Researcher: An arginine near the target's C-terminus lies among side chains from both antibody chains. The target is a GntR family transcriptional regulator from Streptomyces uncialis: MSYGPDDQIERDAPDAPYEQLAEILRARIARGDWKPDRALTAETRLSGEYKLSRPTIRRAIDALVDAGLVYRVPGRGAFVTARGAGGDT

The starting Fv, numbered sequentially along each chain, is: VH: EVQLVESGGGLVQPGGSLRLSCAASGYTFRHSLINWVRQAPGKGLEWVGDIILFFTYENYNQNFKDRFTISRDKSKNTAYLQMNSLRAEDTAVYYCARARVSPLGQNGLAYWGQGTLVTVSS VL: DIQMTQSPSSLSASVGDRVTITCRASESISGNYGNNLNWFQQKPGKAPKLLIYSASTLQSGVPSRFSGSGSGTDFTLTISSLQPEDFATYYCHQISYDSWAFGQGTKVEIK

Modeller: That is Arg83, which forms a salt bridge with VH Asp50. Residues without a VH or VL label are the target's. All structures and outcomes here are predictions, with no measured affinities behind them.

Researcher: Take leucine in place of VH Ala99 and Asn107, with glycine in place of VL Ser96 and glutamine in place of VL Tyr97. Only the tyrosine even grazes the target. What would you expect?

Modeller: Stronger predicted binding, making this the best design so far. Both CDR-H3 leucines pack against Arg83, and both CDR-L3 replacements hydrogen-bond to it through backbone. Enclosing that long side chain probably helps, though no single change can take credit.

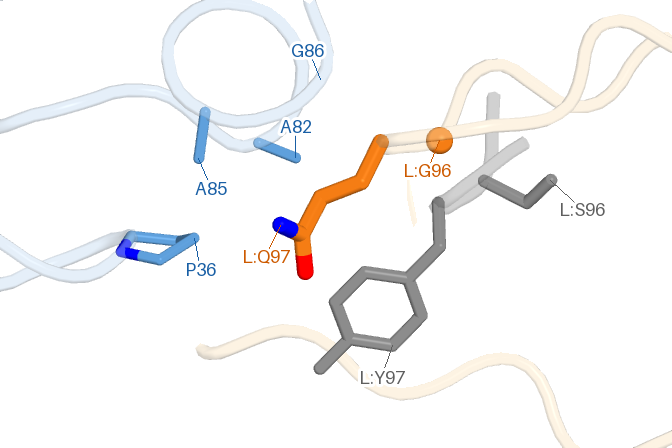
VL Gln97 and Gly96 near Pro36, Ala82, Ala85 and Gly86, with old side chains gray, new ones orange and target residues blue. Throughout, dashed lines are the polar contacts of just the one model drawn; some don't hold up in repeat predictions, and the text doesn't count them.

Researcher: Would it hold more firmly with histidine in place of VH Leu99, alanine in place of VL Tyr33 and tyrosine in place of VL Gln97? These touch Arg83, Asp37 and the Arg83–Gly86 stretch, respectively.

Modeller: No, about as firmly in the model, so we keep none. The histidine and alanine lack steady contacts, but VH Leu104 reaches Arg72, perhaps compensating.

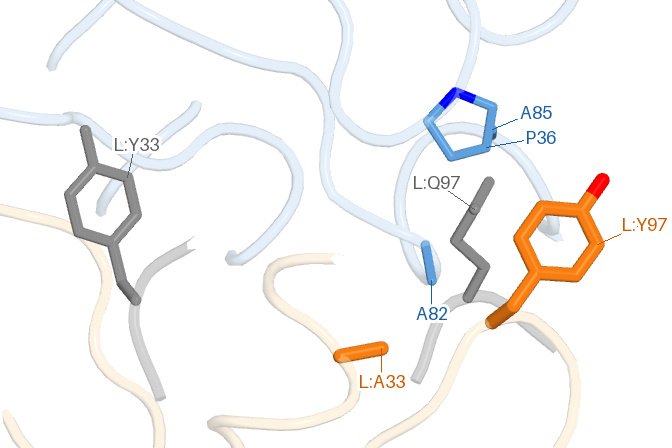
VL Tyr97 and Ala33 with Pro36, Ala82 and Ala85.

Researcher: Tighter or looser with aspartate in place of VH Ser32 and VL Asn32, proline in place of VH Gly105 and tyrosine in place of VL Asp98? The asparagine hydrogen-bonds to Asp37; the others only brush the target.

Modeller: Much looser, by prediction, and no reliable complex emerges. The new aspartates might be repelled by Asp66 and Asp37, but that is conjecture.

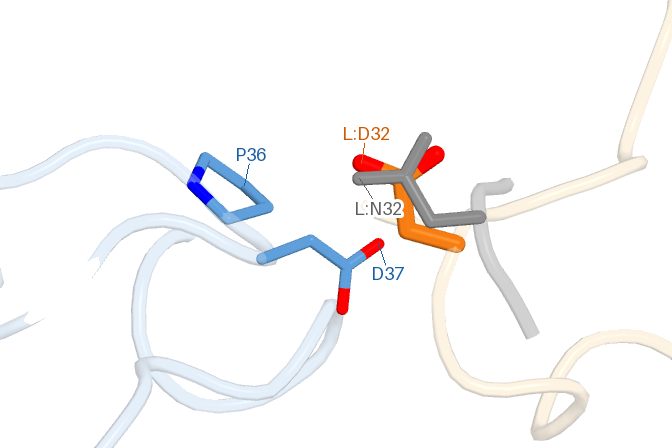
VL Asp32 laid onto the earlier pose, with Pro36 and Asp37.

Researcher: Next come serine in place of VH Thr56, glutamine in place of VH Leu107, lysine in place of VL Gln97 and glutamate in place of VL Trp100. The threonine bonds to Glu23, the others contact Arg83. Your expectation?

Modeller: Roughly unchanged predicted binding, so none is retained. The glutamate pairs with Arg83 and the new glutamine bonds to Gly68's backbone, possibly offsetting lost packing and the Glu23 bonds.

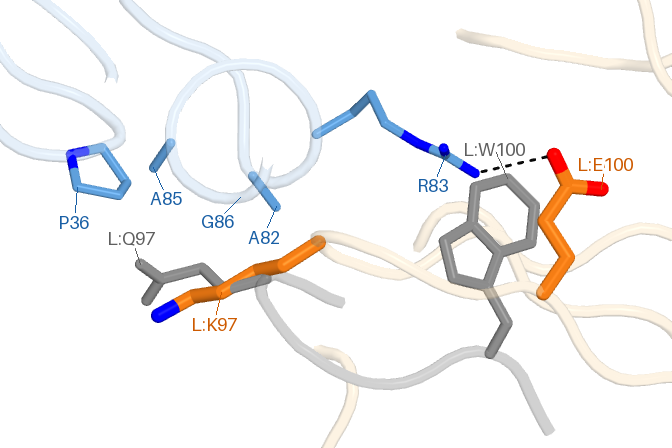
VL Lys97 and Glu100 with Ala82, Arg83 and Gly86.

Researcher: Would asparagine in place of VH Leu33, which rests against Arg83 from CDR-H1, give a firmer hold?

Modeller: Yes, a firmer predicted hold, and it carries forward. The asparagine only grazes Ala67, which VH Phe55 now packs against. A polar group may suit the charged surroundings, but the contacts don't explain the gain.

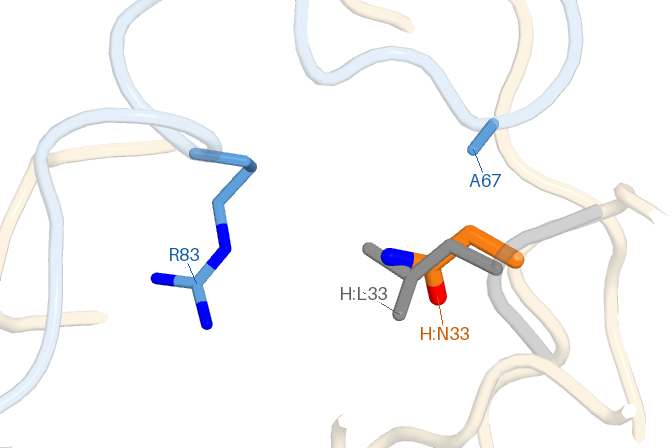
VH Asn33 with Ala67 and Arg83.

Researcher: Tighter or looser with serine in place of VH Thr28 and Thr56, and asparagine in place of VH Leu107? The first has no steady partner, the second bonds to Glu23 and Arg26, and the leucine covers Thr81 and Arg83.

Modeller: Looser, the model says. VH Ser56 keeps only Glu23, and both VH position 107 and VL Ile95 lose their Arg83 packing. Uncovering the arginine plausibly contributes.

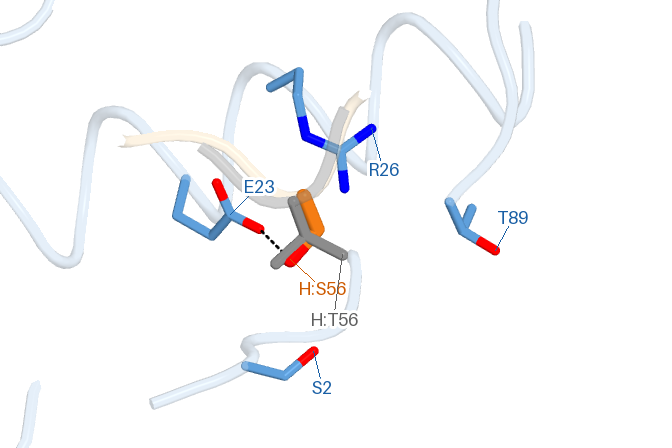
VH Ser56 with Glu23 and Arg26.

Researcher: What about leucine in place of VH Phe55, which spans the helices carrying Ala22 and Ala63, and phenylalanine in place of VH Leu104, which skims Tyr71?

Modeller: Expect stronger binding; this becomes the best design so far. VH Leu55 keeps Ala22, Glu23 and Arg26, while neighbouring VH Phe54 gains Ala22 and Ala63. The smaller residue may let CDR-H2 settle, though VH Phe104, still skimming Tyr71, could contribute.

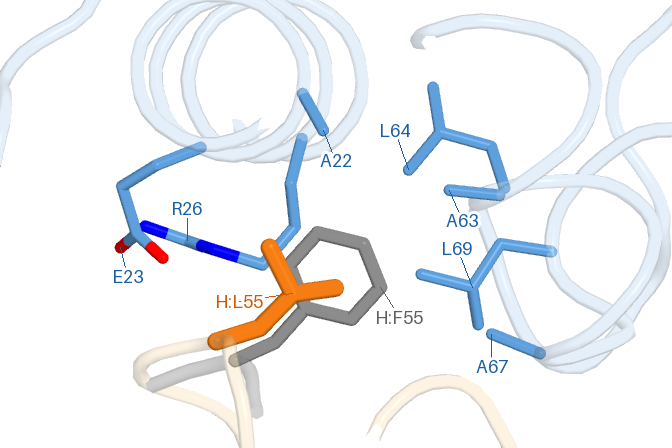
VH Leu55 with Ala22, Glu23, Arg26 and Ala63.

Researcher: Would tyrosine in place of VH Gly105, lightly touching Tyr71 and Thr81, and asparagine in place of VL Gln97, backbone-bonded to Arg83, hold more firmly?

Modeller: No, far less firmly in the prediction. The tyrosine packs on both neighbours, but the asparagine, VH Tyr57 and VH Leu99 lose Arg83 contacts. CDR-H3 may need glycine's small size or flexibility.

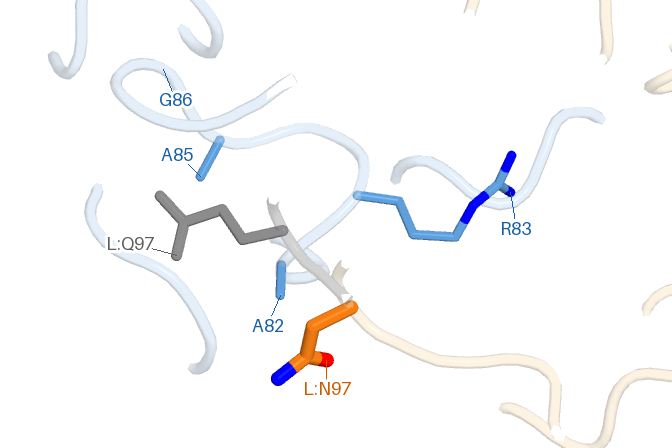
VL Asn97 with Ala82, Arg83, Ala85 and Gly86.

Researcher: Tighter or looser with glutamate in place of VH Leu55, lying against Ala22, Glu23 and Arg26, and asparagine in place of VH Leu107, covering Thr81 and Arg83?

Modeller: Predicted to be much looser. Neither replacement finds a steady partner, and the pose shifts. Both hydrophobic contacts vanish, and Glu23 may repel the glutamate.

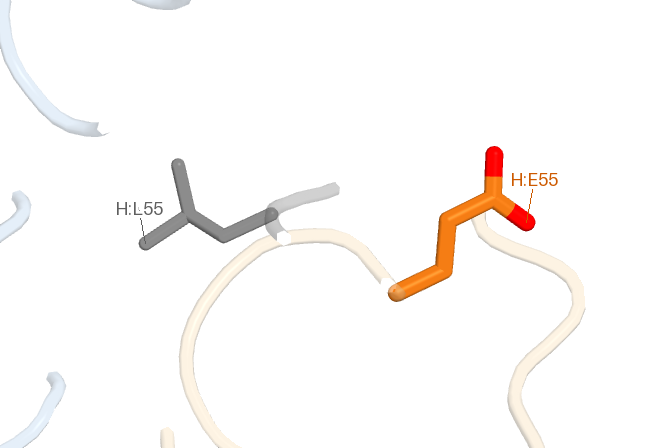
VH Glu55, with no target residue near enough to draw.

Researcher: In VH, consider methionine in place of Arg30, threonine in place of Asp50 and lysine in place of Leu107. The first two pair with target Glu19 and Arg83; the leucine also touches Arg83. What follows?

Modeller: Expect far weaker binding. Both salt bridges disappear, the lysine lies against Gly68, and the binder shifts. Removing an acid and adding a base near Arg83 probably spoils the charge match.

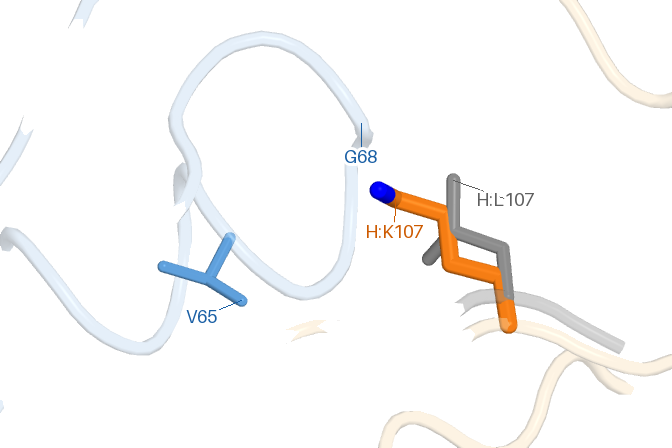
VH Lys107 with Val65 and Gly68.

Researcher: Would phenylalanine in place of VH His31 and VL Tyr33, aspartate in place of VH Thr56 and tryptophan in place of VL Gln97 hold more firmly? The old residues contact Tyr18, Ala82, Glu23 and Arg83, respectively.

Modeller: No, the modelled hold is far weaker. The tryptophan covers Arg83 through Gly86, but hydrogen bonds to Tyr18, Arg26 and Arg83 go. Added packing apparently cannot replace them, and the aspartate sits beside acidic Glu23.

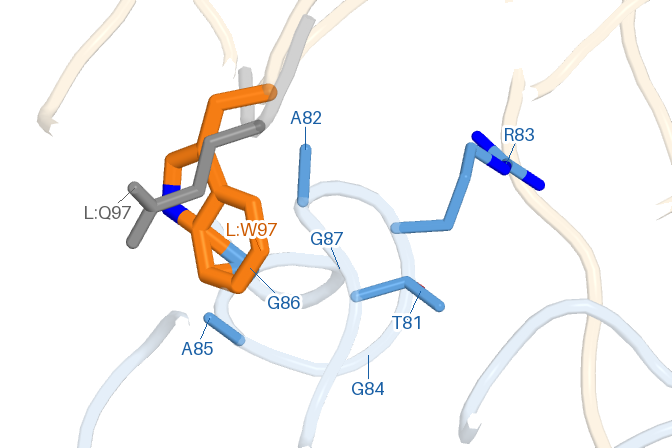
VL Trp97 with Arg83, Gly84, Ala85 and Gly86.

Researcher: Tighter or looser with alanine in place of VH Gly108 and VL Trp100, and phenylalanine in place of VL Tyr33? The glycine lacks steady contacts, the tryptophan touches Arg83, and the tyrosine lies against Pro36 and around Ala82.

Modeller: Tighter by prediction, and all are kept. VL Phe33 meets Asp37, VH His31 bonds to Asp66, and VH Tyr57 gains Gly86 and Gly87. VL Ala100 scarcely reaches Arg83, so removing bulk may let the target's tail settle.

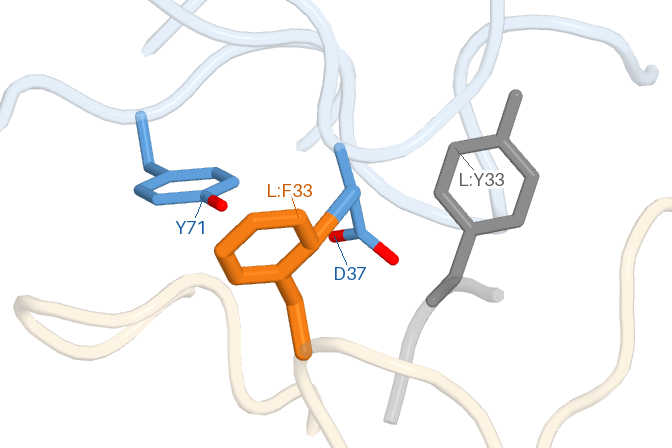
VL Phe33 with Asp37 and Tyr71.

Researcher: This round changes VH's CDR-H2: leucine in place of Ile52, serine in place of Phe54, valine in place of Leu55 and arginine in place of Thr56. Together they cover both target helices and Leu69. What would you expect?

Modeller: Much weaker predicted binding. The arginine pairs with Asp15 and Glu23, but the serine hardly touches, the pose moves and VH Arg30 loses Glu19. The original shapes probably position this loop.

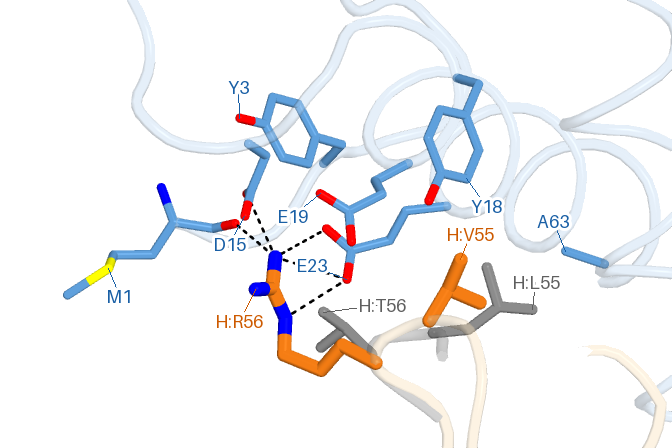
VH Arg56 and Val55 with Asp15, Tyr18, Glu19 and Glu23.

Researcher: Would VH hold more firmly with asparagine in place of Thr56, serine in place of Tyr57 and isoleucine in place of Gly105? The threonine bonds to target Glu23 and Arg26, the tyrosine links Arg26 and Leu69 with the tail, and the glycine grazes Tyr71.

Modeller: No, far less firmly, as computed. The isoleucine packs on Tyr71, but neither CDR-H2 replacement makes steady contact. Losing the bridging ring is a likely contributor.

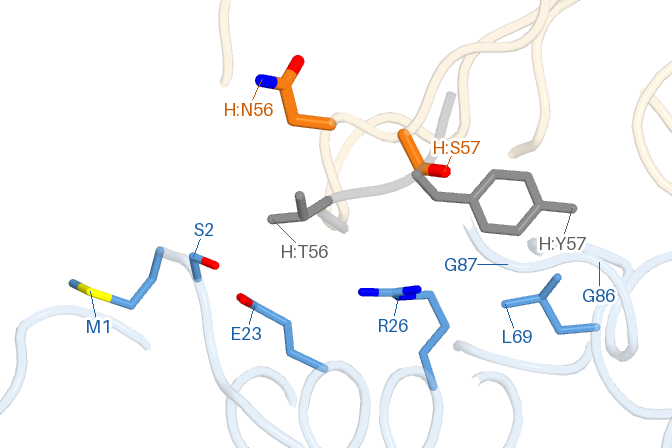
VH Ser57 and Asn56 with Glu23, Arg26 and Leu69.

Researcher: Again in VH, take valine in place of Arg30, proline in place of Leu55, arginine in place of Tyr57 and leucine in place of Ser102. Their target contacts include Glu19, Ala22, Arg26 and, faintly, Tyr71, respectively. Tighter or looser?

Modeller: Looser in the model. The valine and leucine lack steady partners, and the proline keeps only Arg26. The arginine bonds to the tail's backbone but approaches Arg26, probably incurring repulsion.

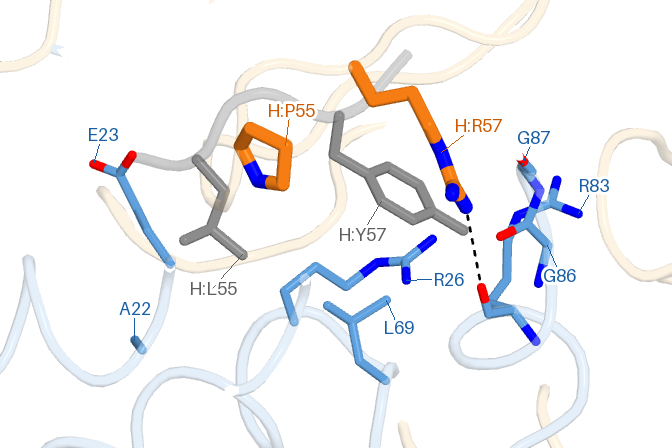
VH Arg57 and Pro55 with Arg26, Arg83 and Gly86.

Researcher: What of phenylalanine in place of VH His31 and Leu99, arginine in place of VH Ile52 and tryptophan in place of VH Phe54? The histidine bonds to Tyr18 and Asp66, the leucine grazes Ala67, the isoleucine packs against it, and the phenylalanine covers Ala22 and Ala63.

Modeller: Expect far weaker binding. All four replacements touch the target, but the histidine's bonds go, the pose shifts and VH Asp50 loses Arg83. The bulk probably crowds these helices.

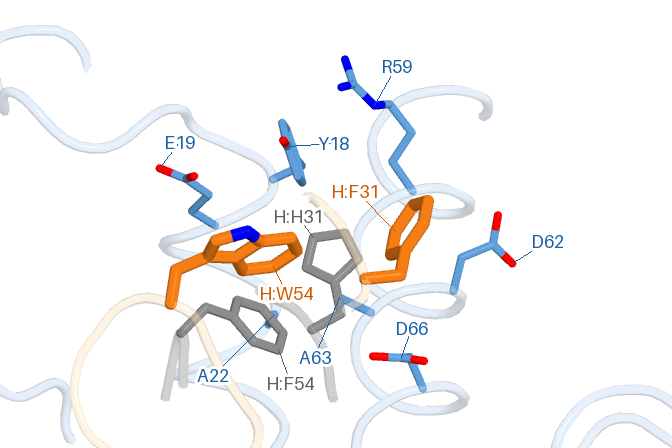
VH Phe31 and Trp54 with Tyr18, Glu19, Ala63 and Asp66.

Researcher: Would threonine in place of VH Glu58, which just brushes Gly87, hold more firmly?

Modeller: No, the predicted hold is similar, so it isn't kept. A backbone bond to Asp88 appears, perhaps worth little so near a chain end.

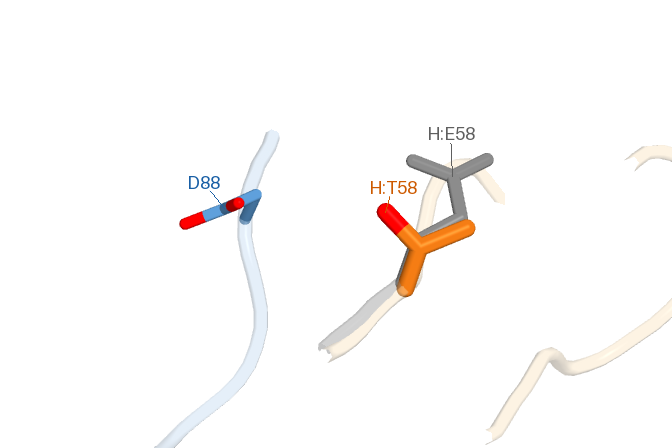
VH Thr58 with Asp88.

Researcher: Tighter or looser with serine in place of VL Asp98, which skims Arg83, Gly86 and Gly87?

Modeller: Neither, by prediction, and the aspartate stays. Serine skims the same residues, suggesting the charge matters little.

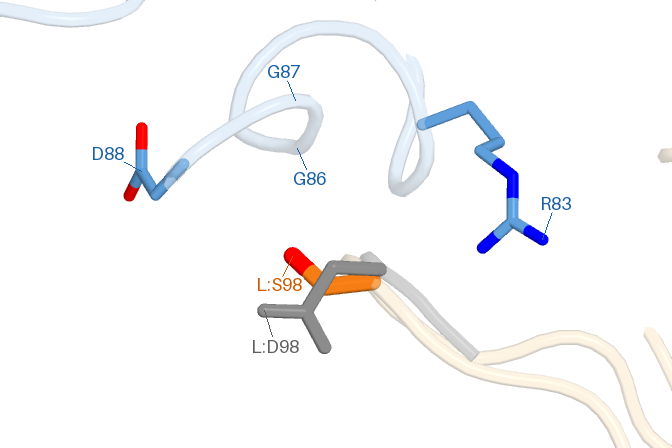
VL Ser98 with Arg83, Gly86 and Gly87.

Researcher: Which design comes out best overall?

Modeller: The one from round twelve, with a confidently modelled interface and far stronger predicted binding than the start: VH: EVQLVESGGGLVQPGGSLRLSCAASGYTFRHSNINWVRQAPGKGLEWVGDIILFLTYENYNQNFKDRFTISRDKSKNTAYLQMNSLRAEDTAVYYCARLRVSPFGQLALAYWGQGTLVTVSS VL: DIQMTQSPSSLSASVGDRVTITCRASESISGNFGNNLNWFQQKPGKAPKLLIYSASTLQSGVPSRFSGSGSGTDFTLTISSLQPEDFATYYCHQIGQDSAAFGQGTKVEIK

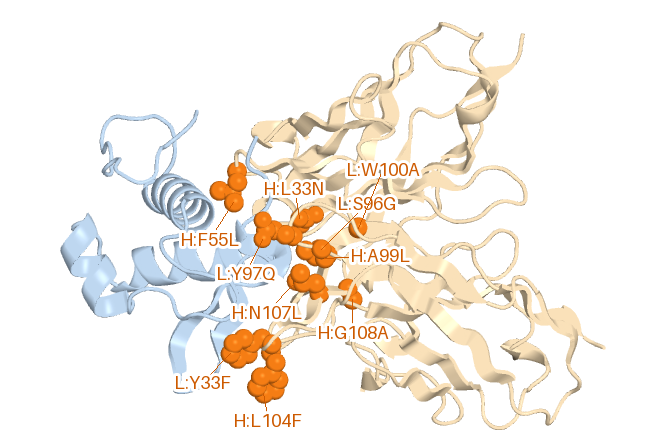
The final complex, target pale blue and binder pale orange, with changed side chains as orange spheres.

Researcher: So what does this target want?

Modeller: The predictions favor surrounding Arg83 with an acid at VH 50, aliphatic side chains at VH 107 and VL 95, and backbone hydrogen bonds from CDR-L3. Against the helices they favor VH Arg30 for Glu19, VH His31 for Tyr18 and Asp66, hydrophobic VH Ile52, Phe54 and Leu55, and VH Thr56 for Glu23 and Arg26. VH Tyr57 links that surface to the tail.

More bulk is not reliably favored: VH 33 prefers asparagine to leucine, and VL 100 can be alanine. Avoid replacing VH Gly105, crowding the helices or putting like charges beside Glu23 and Arg26, bearing in mind that these warnings come from changes made in groups.